# A nanobody against bacteriohemerythrin

The starting design is a nanobody modelled against two helices, and the loop between them, of bacteriohemerythrin from Pseudomonadota. All structures and binding effects here are predictions and may be mistaken.

Target: MRVVQWSEALSVGNGQMDADHRELFGLLERLRLAVQENQPEPLRVEILGELVRFSEKHFRLEELLMARAQFPDQALHRAEHEKLLAQIRELYAKVSKGDLPLSLSVFQFLYGWLARHIEVKDKVLASTLPPHAPD

Starting nanobody: QVQLVESGGALVQPGGSLRLSCAASGFTVSGKDFRWYRQAPGKEREWVAGMLGKRGTTSYEDSVKGRFTISRDDARNTVYLQMNSLKPEDTAVYYCNVFIGGTYWGQGTQVTVSS

Predicted starting complex, target first:
Amino acid sequence: MRVVQWSEALSVGNGQMDADHRELFGLLERLRLAVQENQPEPLRVEILGELVRFSEKHFRLEELLMARAQFPDQALHRAEHEKLLAQIRELYAKVSKGDLPLSLSVFQFLYGWLARHIEVKDKVLASTLPPHAPD
Amino acid sequence: QVQLVESGGALVQPGGSLRLSCAASGFTVSGKDFRWYRQAPGKEREWVAGMLGKRGTTSYEDSVKGRFTISRDDARNTVYLQMNSLKPEDTAVYYCNVFIGGTYWGQGTQVTVSS
């Protein structure tokens, strides 16, 4: 499985959003390493828990930015956040209880959901914001 | 300028103890993912112990559980591996690494357990 890393091609042109996206991709790479090296489940669960908490924070930031900008598709974007959070929270609960191993295929599914949101939806949102927001 | 420098490796008799140090510079150790690895001659490098995440969750490879302890001293910006009840099979070069946007490695320190 390939290294998960930030590149400038992922930039959405907003400093605050880019900083959060860098942190999210960092969390994904930390999780990838733990899975790839077959490290014990408590370590994988710890990183996944951090990912859940940071995703909650990041989506709340996006929702505030959407409200400030009067983004026309706020309801649709918020609904996508709720769906993604529900899915990663359910995954975290199952993995924490030992009902589902955090395998490579589970990681790839999680990566696909989060990366698609960042690369596709957040670029659209960022295009309606001021060119540079304070960090 | 992220740097890790391991030290404390030595020649020790079976049953002995050593404490390895991984001194960090260019960043603070608190909340970072630290791991210890070892590599015996002619063998693949293997994971030994980890302290991961903001809670510092620790876990160990089965053959070292109960004998090795990873710990962190924030004031000295250093991560340690306490190794007790050492066996000849623990003989290896020991490496620490850290994740900060990518993986950074130290140069390693030699541990030799021999009569």
């Amino acid at each position: 499985m390939r290294v998960v890393q930030w590149s400038e091609a992922l930039s959405v042109g907003n400093g605050q959003m880019d900083a959060d996206h860098r942190e999210l991709f960092g969390l994904l790479e930390r999780l990838r390493l733990a899975v790839q090296e077959n490290q014990p489940e408590p370590l994988r669960v710890e990183i996944l828990g951090e990912l859940v908490r940071f995703s909650e924070k990041h989506f709340r930031l996006e929702e505030l930015l959407m409200a400030r900008a009067q983004f026309p598709d706020q309801a649709l974007h918020r609904a996508e956040h709720e769906k993604l959070l529900a899915q990663i929270r359910e995954l975290y609960a199952k993995v924490s209880k030992g009902d589902l191993p955090l395998s490579l295929s589970v990681f790839q599914f999680l990566y696909g959901w989060l990366a698609r949101h960042i690369e596709v939806k957040d670029k659209v949102l960022a295009s309606t914001l001021p060119p540079h927001a304070p960090d | 300028q992220v740097q890790l420098v391991e030290s404390g490796g030595a020649l020790v008799q079976p049953g002995g103890s050593l404490r390895l140090s991984c001194a960090a510079s260019g960043f603070t150790v608190s909340g970072k993912d630290f791991r210890w690895y070892r590599q015996a001659p002619g063998k693949e490098r293997e994971w030994v112990a980890g302290m991961l995440g903001k809670r510092g969750t620790t876990s160990y490879e089965d053959s070292v559980k109960g004998r090795f302890t990873i710990s962190r001293d924030d004031a000295r910006n250093t991560v340690y591996l306490q190794m007790n009840s050492l066996k000849p099979e623990d003989t290896a070069v020991y490496y620490c690494n850290v994740f900060i946007g990518g993986t950074y490695w130290g140069q390693g320190t030699q541990v030799t357990v021999s009569s």

Numbering runs sequentially along each chain. In CDR1, D33 forms a salt bridge with the target's R30, and R35 hydrogen-bonds to its Q39. Framework Y37 hydrogen-bonds to the target's E37, while W47 lies against its Q39, P40 and L43. CDR2 follows the helix bearing L43, E46, I47 and E50, and F99 of CDR3 covers the target's G26, E29, R30 and L33.

Every edit is in the nanobody, and each variant is compared with the reference, the best design so far.

## The salt bridges

What does D33E do in CDR1? Predicted binding is sharply reduced. Aspartate pairs with the target's R30, whereas the glutamate variant finds no reliable pose. The charge is the same, so the extra methylene may misplace the carboxylate.

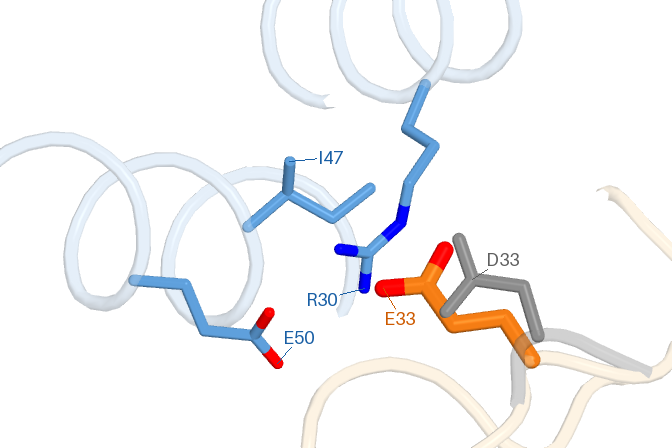
D33E overlaid on the earlier pose near target R30, I47 and E50, with the old side chain gray, the new one orange and target residues blue. These views use one predicted model apiece and draw its polar contacts as dashes; only those that persist from model to model count as bonds in the text.

How does R55L+T58P fare in CDR2? The modelled interface deteriorates, and its placement becomes uncertain. Leucine cannot replace R55's salt bridge to the target's E46. T58 only grazes the target's L43, but proline could strain the backbone there, so either edit may be responsible.

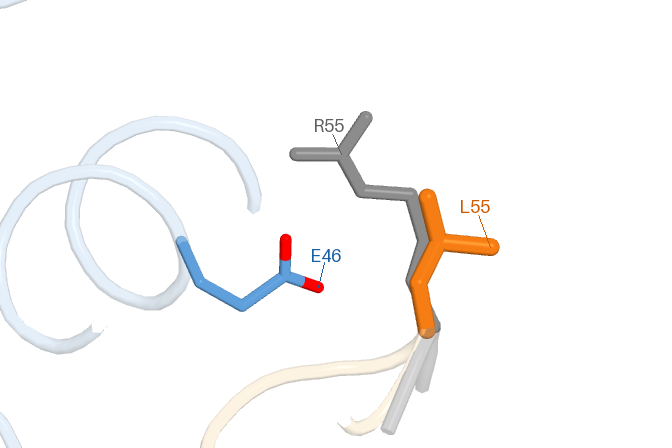
R55L overlaid on the earlier pose, beside target E46.

And D33E+S59V? Predicted binding is again greatly reduced, with no dependable pose. S59, in CDR2, rests on the target's P40 and L43, which might suit valine. D33E is so damaging alone, though, that we learn little about position 59.

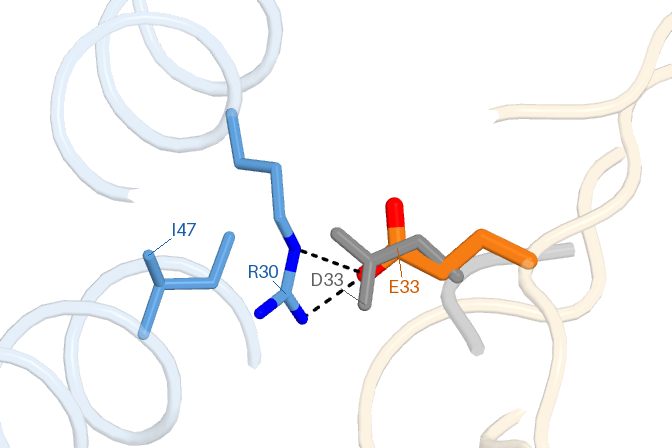
D33E with target R30 and I47.

## The CDR2 turn

What follows from L52M+G53P? The modelled interface deteriorates severely. L52 sits on the target's nonpolar L43 and I47, while G53 just skims its R30, E46 and E50. The variant has no settled pose to show how the longer methionine would fit.

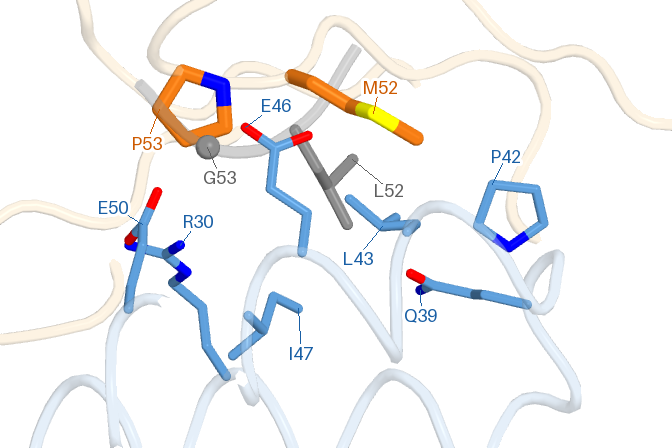
L52M+G53P among target R30, Q39, P42, L43, E46, I47 and E50.

What about G53P alone? Predicted binding is strongly reduced here too, and the pose is again uncertain. Proline therefore suffices for a large loss. Glycine makes little contact, but may supply backbone angles or clearance that a rigid ring cannot.

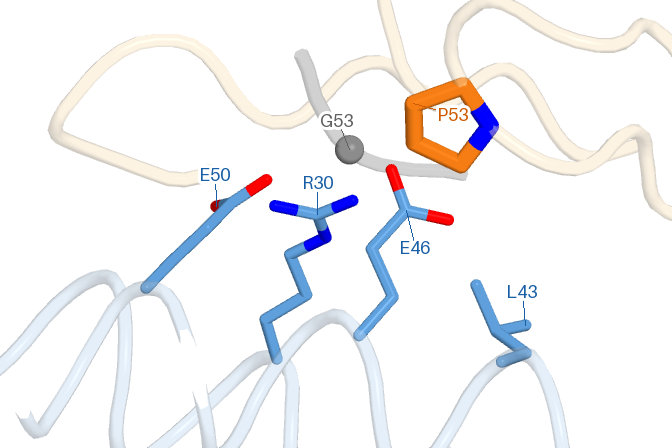
G53P with target R30, L43, E46 and E50.

## Around the target's R30

How does R35Y+F99K, spanning CDR1 and CDR3, compare? The modelled interface deteriorates badly, leaving no trustworthy pose. Tyrosine may not reproduce R35's hydrogen bond to the target's Q39. Lysine, meanwhile, replaces a packing ring with a positive charge near the target's R30.

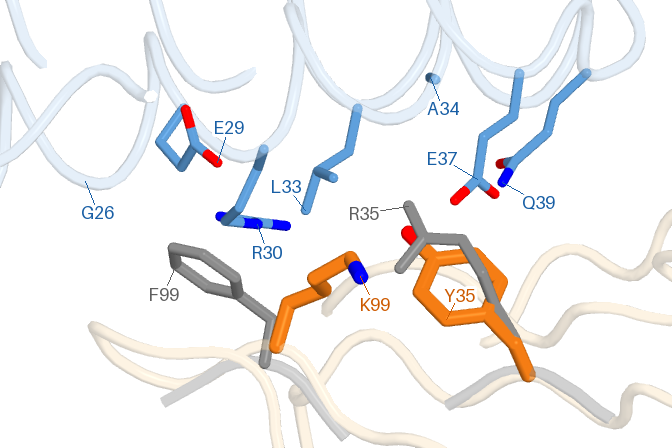
R35Y+F99K overlaid on the earlier pose, with target G26, E29, R30, L33, A34, E37 and Q39.

Is R35E+F99K any different? Predicted binding is heavily reduced once more, without a clear pose. Glutamate reverses the charge beside the target's Q39 and might repel its E37. Both variants lose R35 and F99 together, so we cannot apportion the damage.

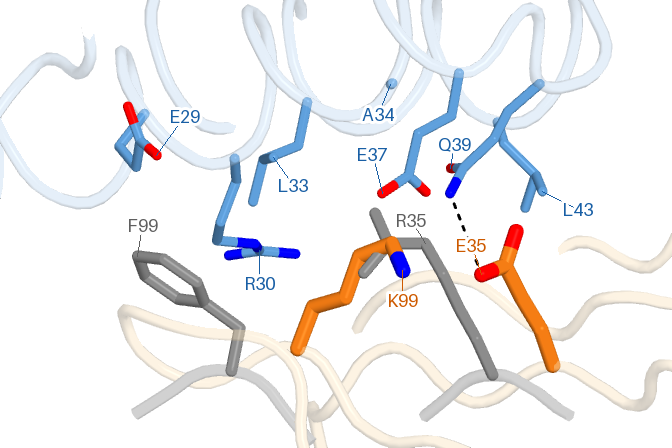
R35E+F99K with target E29, R30, L33, A34, E37, Q39 and L43.

Where does D33N+F99Y lead? The modelled interface deteriorates greatly, and no pose is convincing. Asparagine keeps aspartate's size but lacks the charge for a salt bridge to the target's R30. That is a plausible cause, although tyrosine also adds a hydroxyl to the ring covering the same helix.

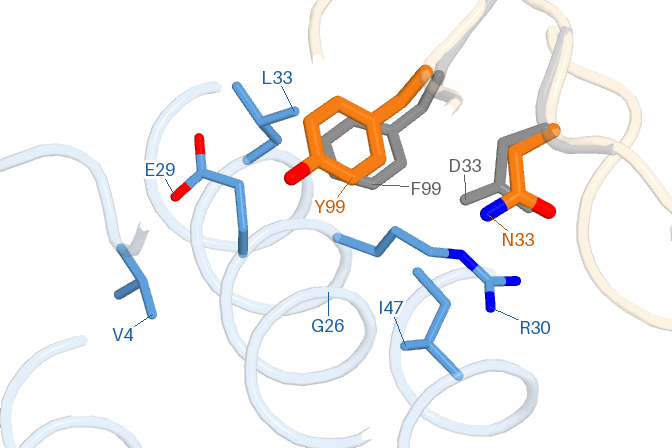
D33N+F99Y overlaid on the earlier pose, with target V4, G26, E29, R30, L33 and I47.

What happens with G53K? Predicted binding is drastically reduced, and the nanobody cannot be placed reliably. Lysine could in principle pair with the target's E46 or E50, but its R30 is also close. As with proline, lost clearance or backbone freedom is a likely explanation.

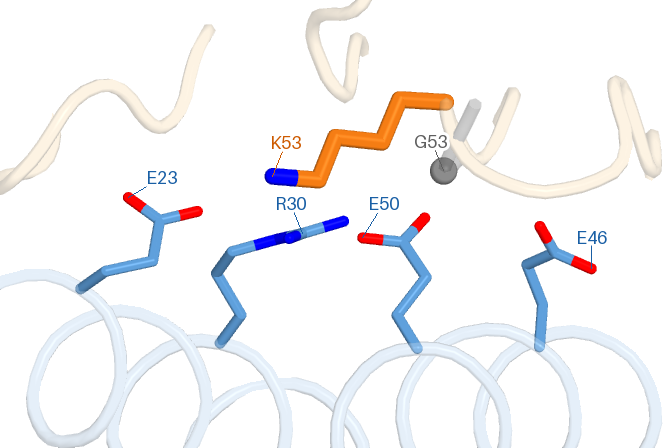
G53K overlaid on the earlier pose, near target E23, R30, E46 and E50.

## The flanks of the interface

What is the effect of T57V+T103Q? Predicted binding is improved, and this variant becomes the reference. In CDR2, T57 touches the target's P42, L43 and E46, hydrogen-bonding to the last. Valine, similar in shape but nonpolar, keeps only the packing on P42 and E46. In CDR3, the longer Q103 settles against the target's L33, which threonine hardly reaches. Either edit could supply the gain.

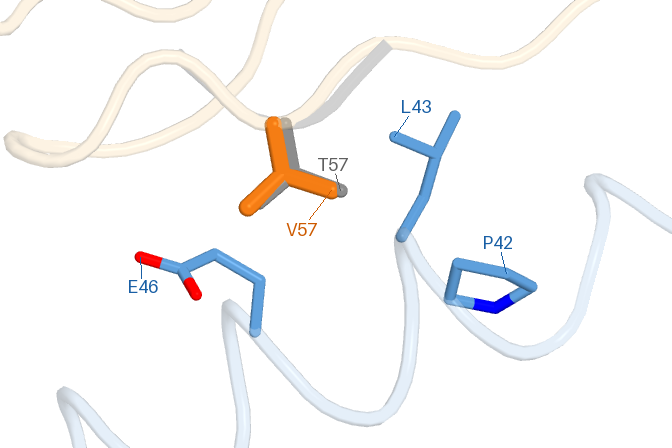
T57V with target P42, L43 and E46.

How does CDR3 respond to F99Y+G102Q? The modelled interface deteriorates. Y99 still meets the target's E29 and R30 but loses G26 and L33, perhaps because the hydroxyl shifts the ring. Position 102 has no lasting contact as either residue, though replacing glycine could reshape the loop.

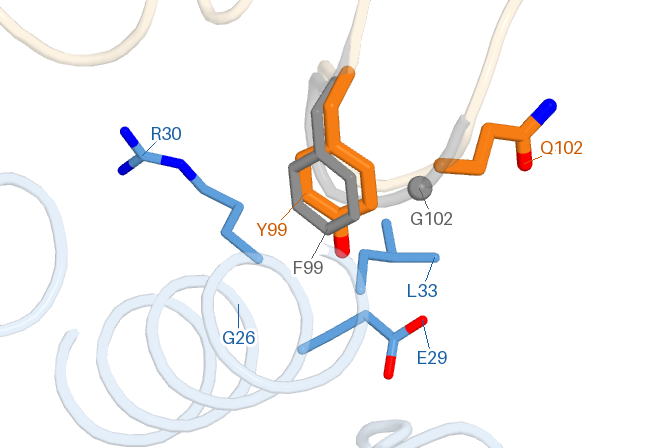
F99Y+G102Q with target G26, E29, R30 and L33.

What does K54Q+T58R bring to CDR2? Predicted binding is essentially unchanged, so the reference stays. Position 54 hydrogen-bonds to the target's E50 through the backbone, which glutamine does just as lysine does. R58, like threonine, merely brushes the target's L43.

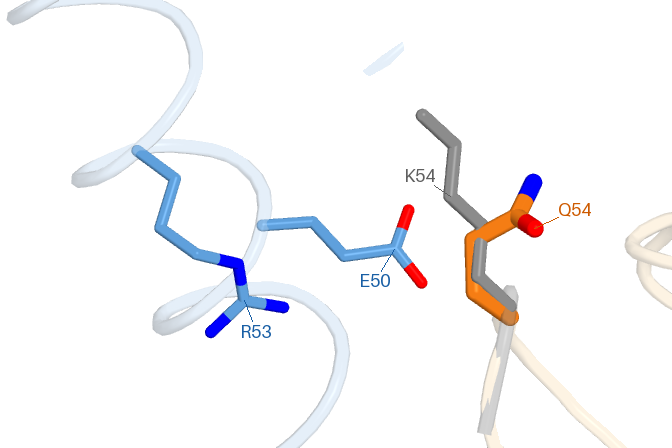
K54Q with target E50 and R53.

And G53H+R55N, in the same loop? The modelled interface deteriorates steeply, with no credible pose. Histidine puts a ring where glycine skims the helix, and neutral asparagine cannot keep the salt bridge to the target's E46. The result fits the other replacements of G53, although both edits may contribute.

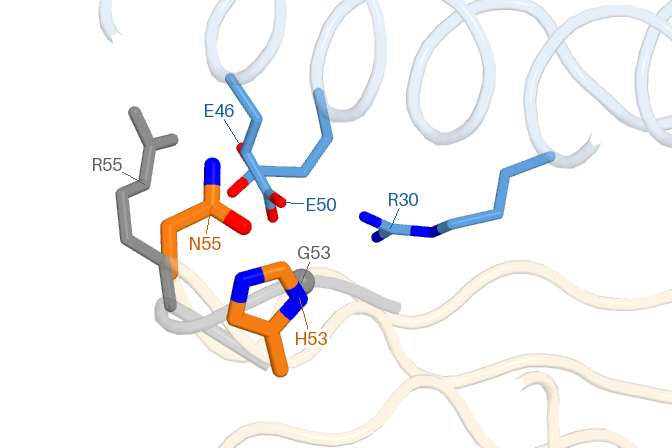
G53H+R55N overlaid on the earlier pose, with target R30, E46 and E50.

What comes of R35T+S59N? Predicted binding is much reduced, and the pose is unresolved. Threonine is probably too short to reach the target's Q39 as arginine does, while asparagine may crowd its P40 and L43, where serine fits. Neither effect is isolated.

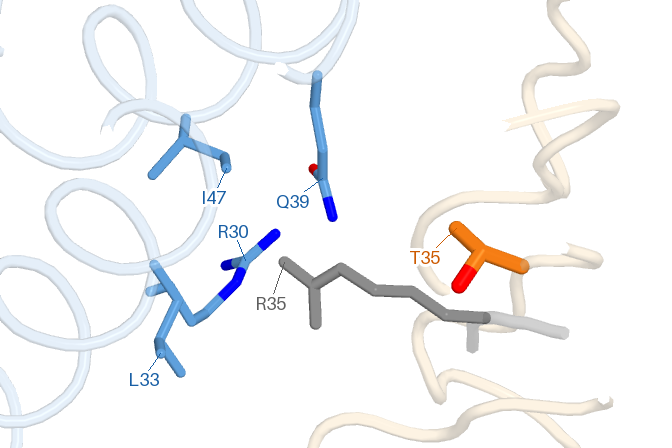
R35T with target R30, L33, Q39 and I47.

## Around the target's L43

What does G50P do at the base of CDR2? The modelled interface improves, giving a new reference. Glycine scarcely touches the target's L43, whereas proline packs against it, probably filling spare room with nonpolar surface.

Neighbouring contacts shift too. R35 reaches the target's L33, and W47 gains a hydrogen bond to the backbone of its E37. In exchange, W47, V57 and F99 lose their packing on the target's L43, P42 and L33, respectively.

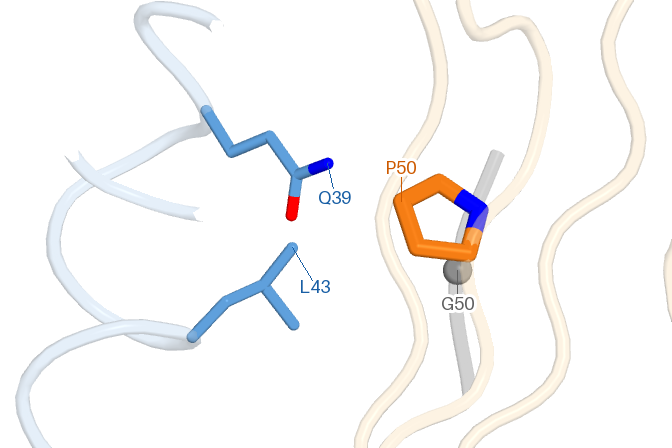
G50P with target Q39 and L43.

How does L52V+T58I turn out? Predicted binding is improved, and both edits join the reference. L52 by now contacts only the target's L43, while the shorter valine meets both L43 and I47, suggesting a closer fit. I58 remains marginal to L43, but an indirect contribution is possible. The target's L33 regains F99 and loses R35.

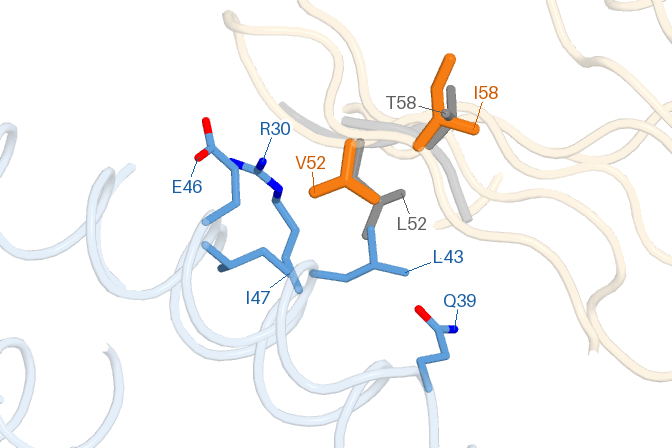
L52V+T58I with target R30, Q39, L43, E46 and I47.

What do we get from P50L+Q103Y? The modelled interface deteriorates sharply, and the reference stands. L50 keeps the target's L43 and extends to its Q39. Y103 keeps the target's L33 and adds packing and a hydrogen bond to its E29. However, R35 no longer packs on Q39, possibly crowded by leucine. These contacts do not fully explain so large a loss.

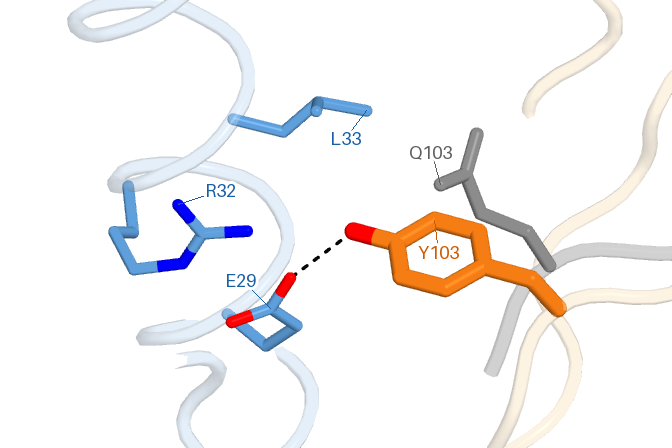
Q103Y with target E29, R32 and L33.

## The whole interface

The best design carries G50P+L52V+T57V+T58I+T103Q. Its predicted binding is greatly improved over the start, and its pose is modelled with confidence.

Final nanobody: QVQLVESGGALVQPGGSLRLSCAASGFTVSGKDFRWYRQAPGKEREWVAPMVGKRGVISYEDSVKGRFTISRDDARNTVYLQMNSLKPEDTAVYYCNVFIGGQYWGQGTQVTVSS

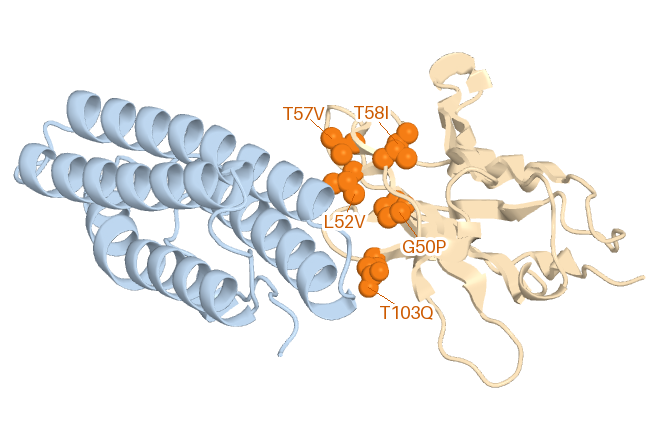
The final complex, with the target pale blue, the nanobody pale orange and side chains that differ from the start as orange spheres.

So what does this target want? The predictions favor compact, mostly nonpolar side chains around its L43 and I47, supplied by the nanobody's P50, V52 and V57, with the small S59 alongside. On the other helix, they favor phenylalanine at 99 and glutamine at 103 against the target's L33. Of these choices, only P50 is tested alone.

They also favor keeping the polar anchors: D33 for the target's R30, R55 for its E46, and R35 for its Q39, although the two arginines are only ever changed in pairs of edits. Y37 and W47 hold the target's E37 and the adjoining loop, and are never varied. Positions 54 and 58 appear more tolerant.

The predictions argue most directly against lengthening D33 or replacing G53. Variants with lysine or tyrosine at 99, proline at 58, or bulkier residues at 50 and 103 together also fare worse, even when, as in that last case, they add contacts.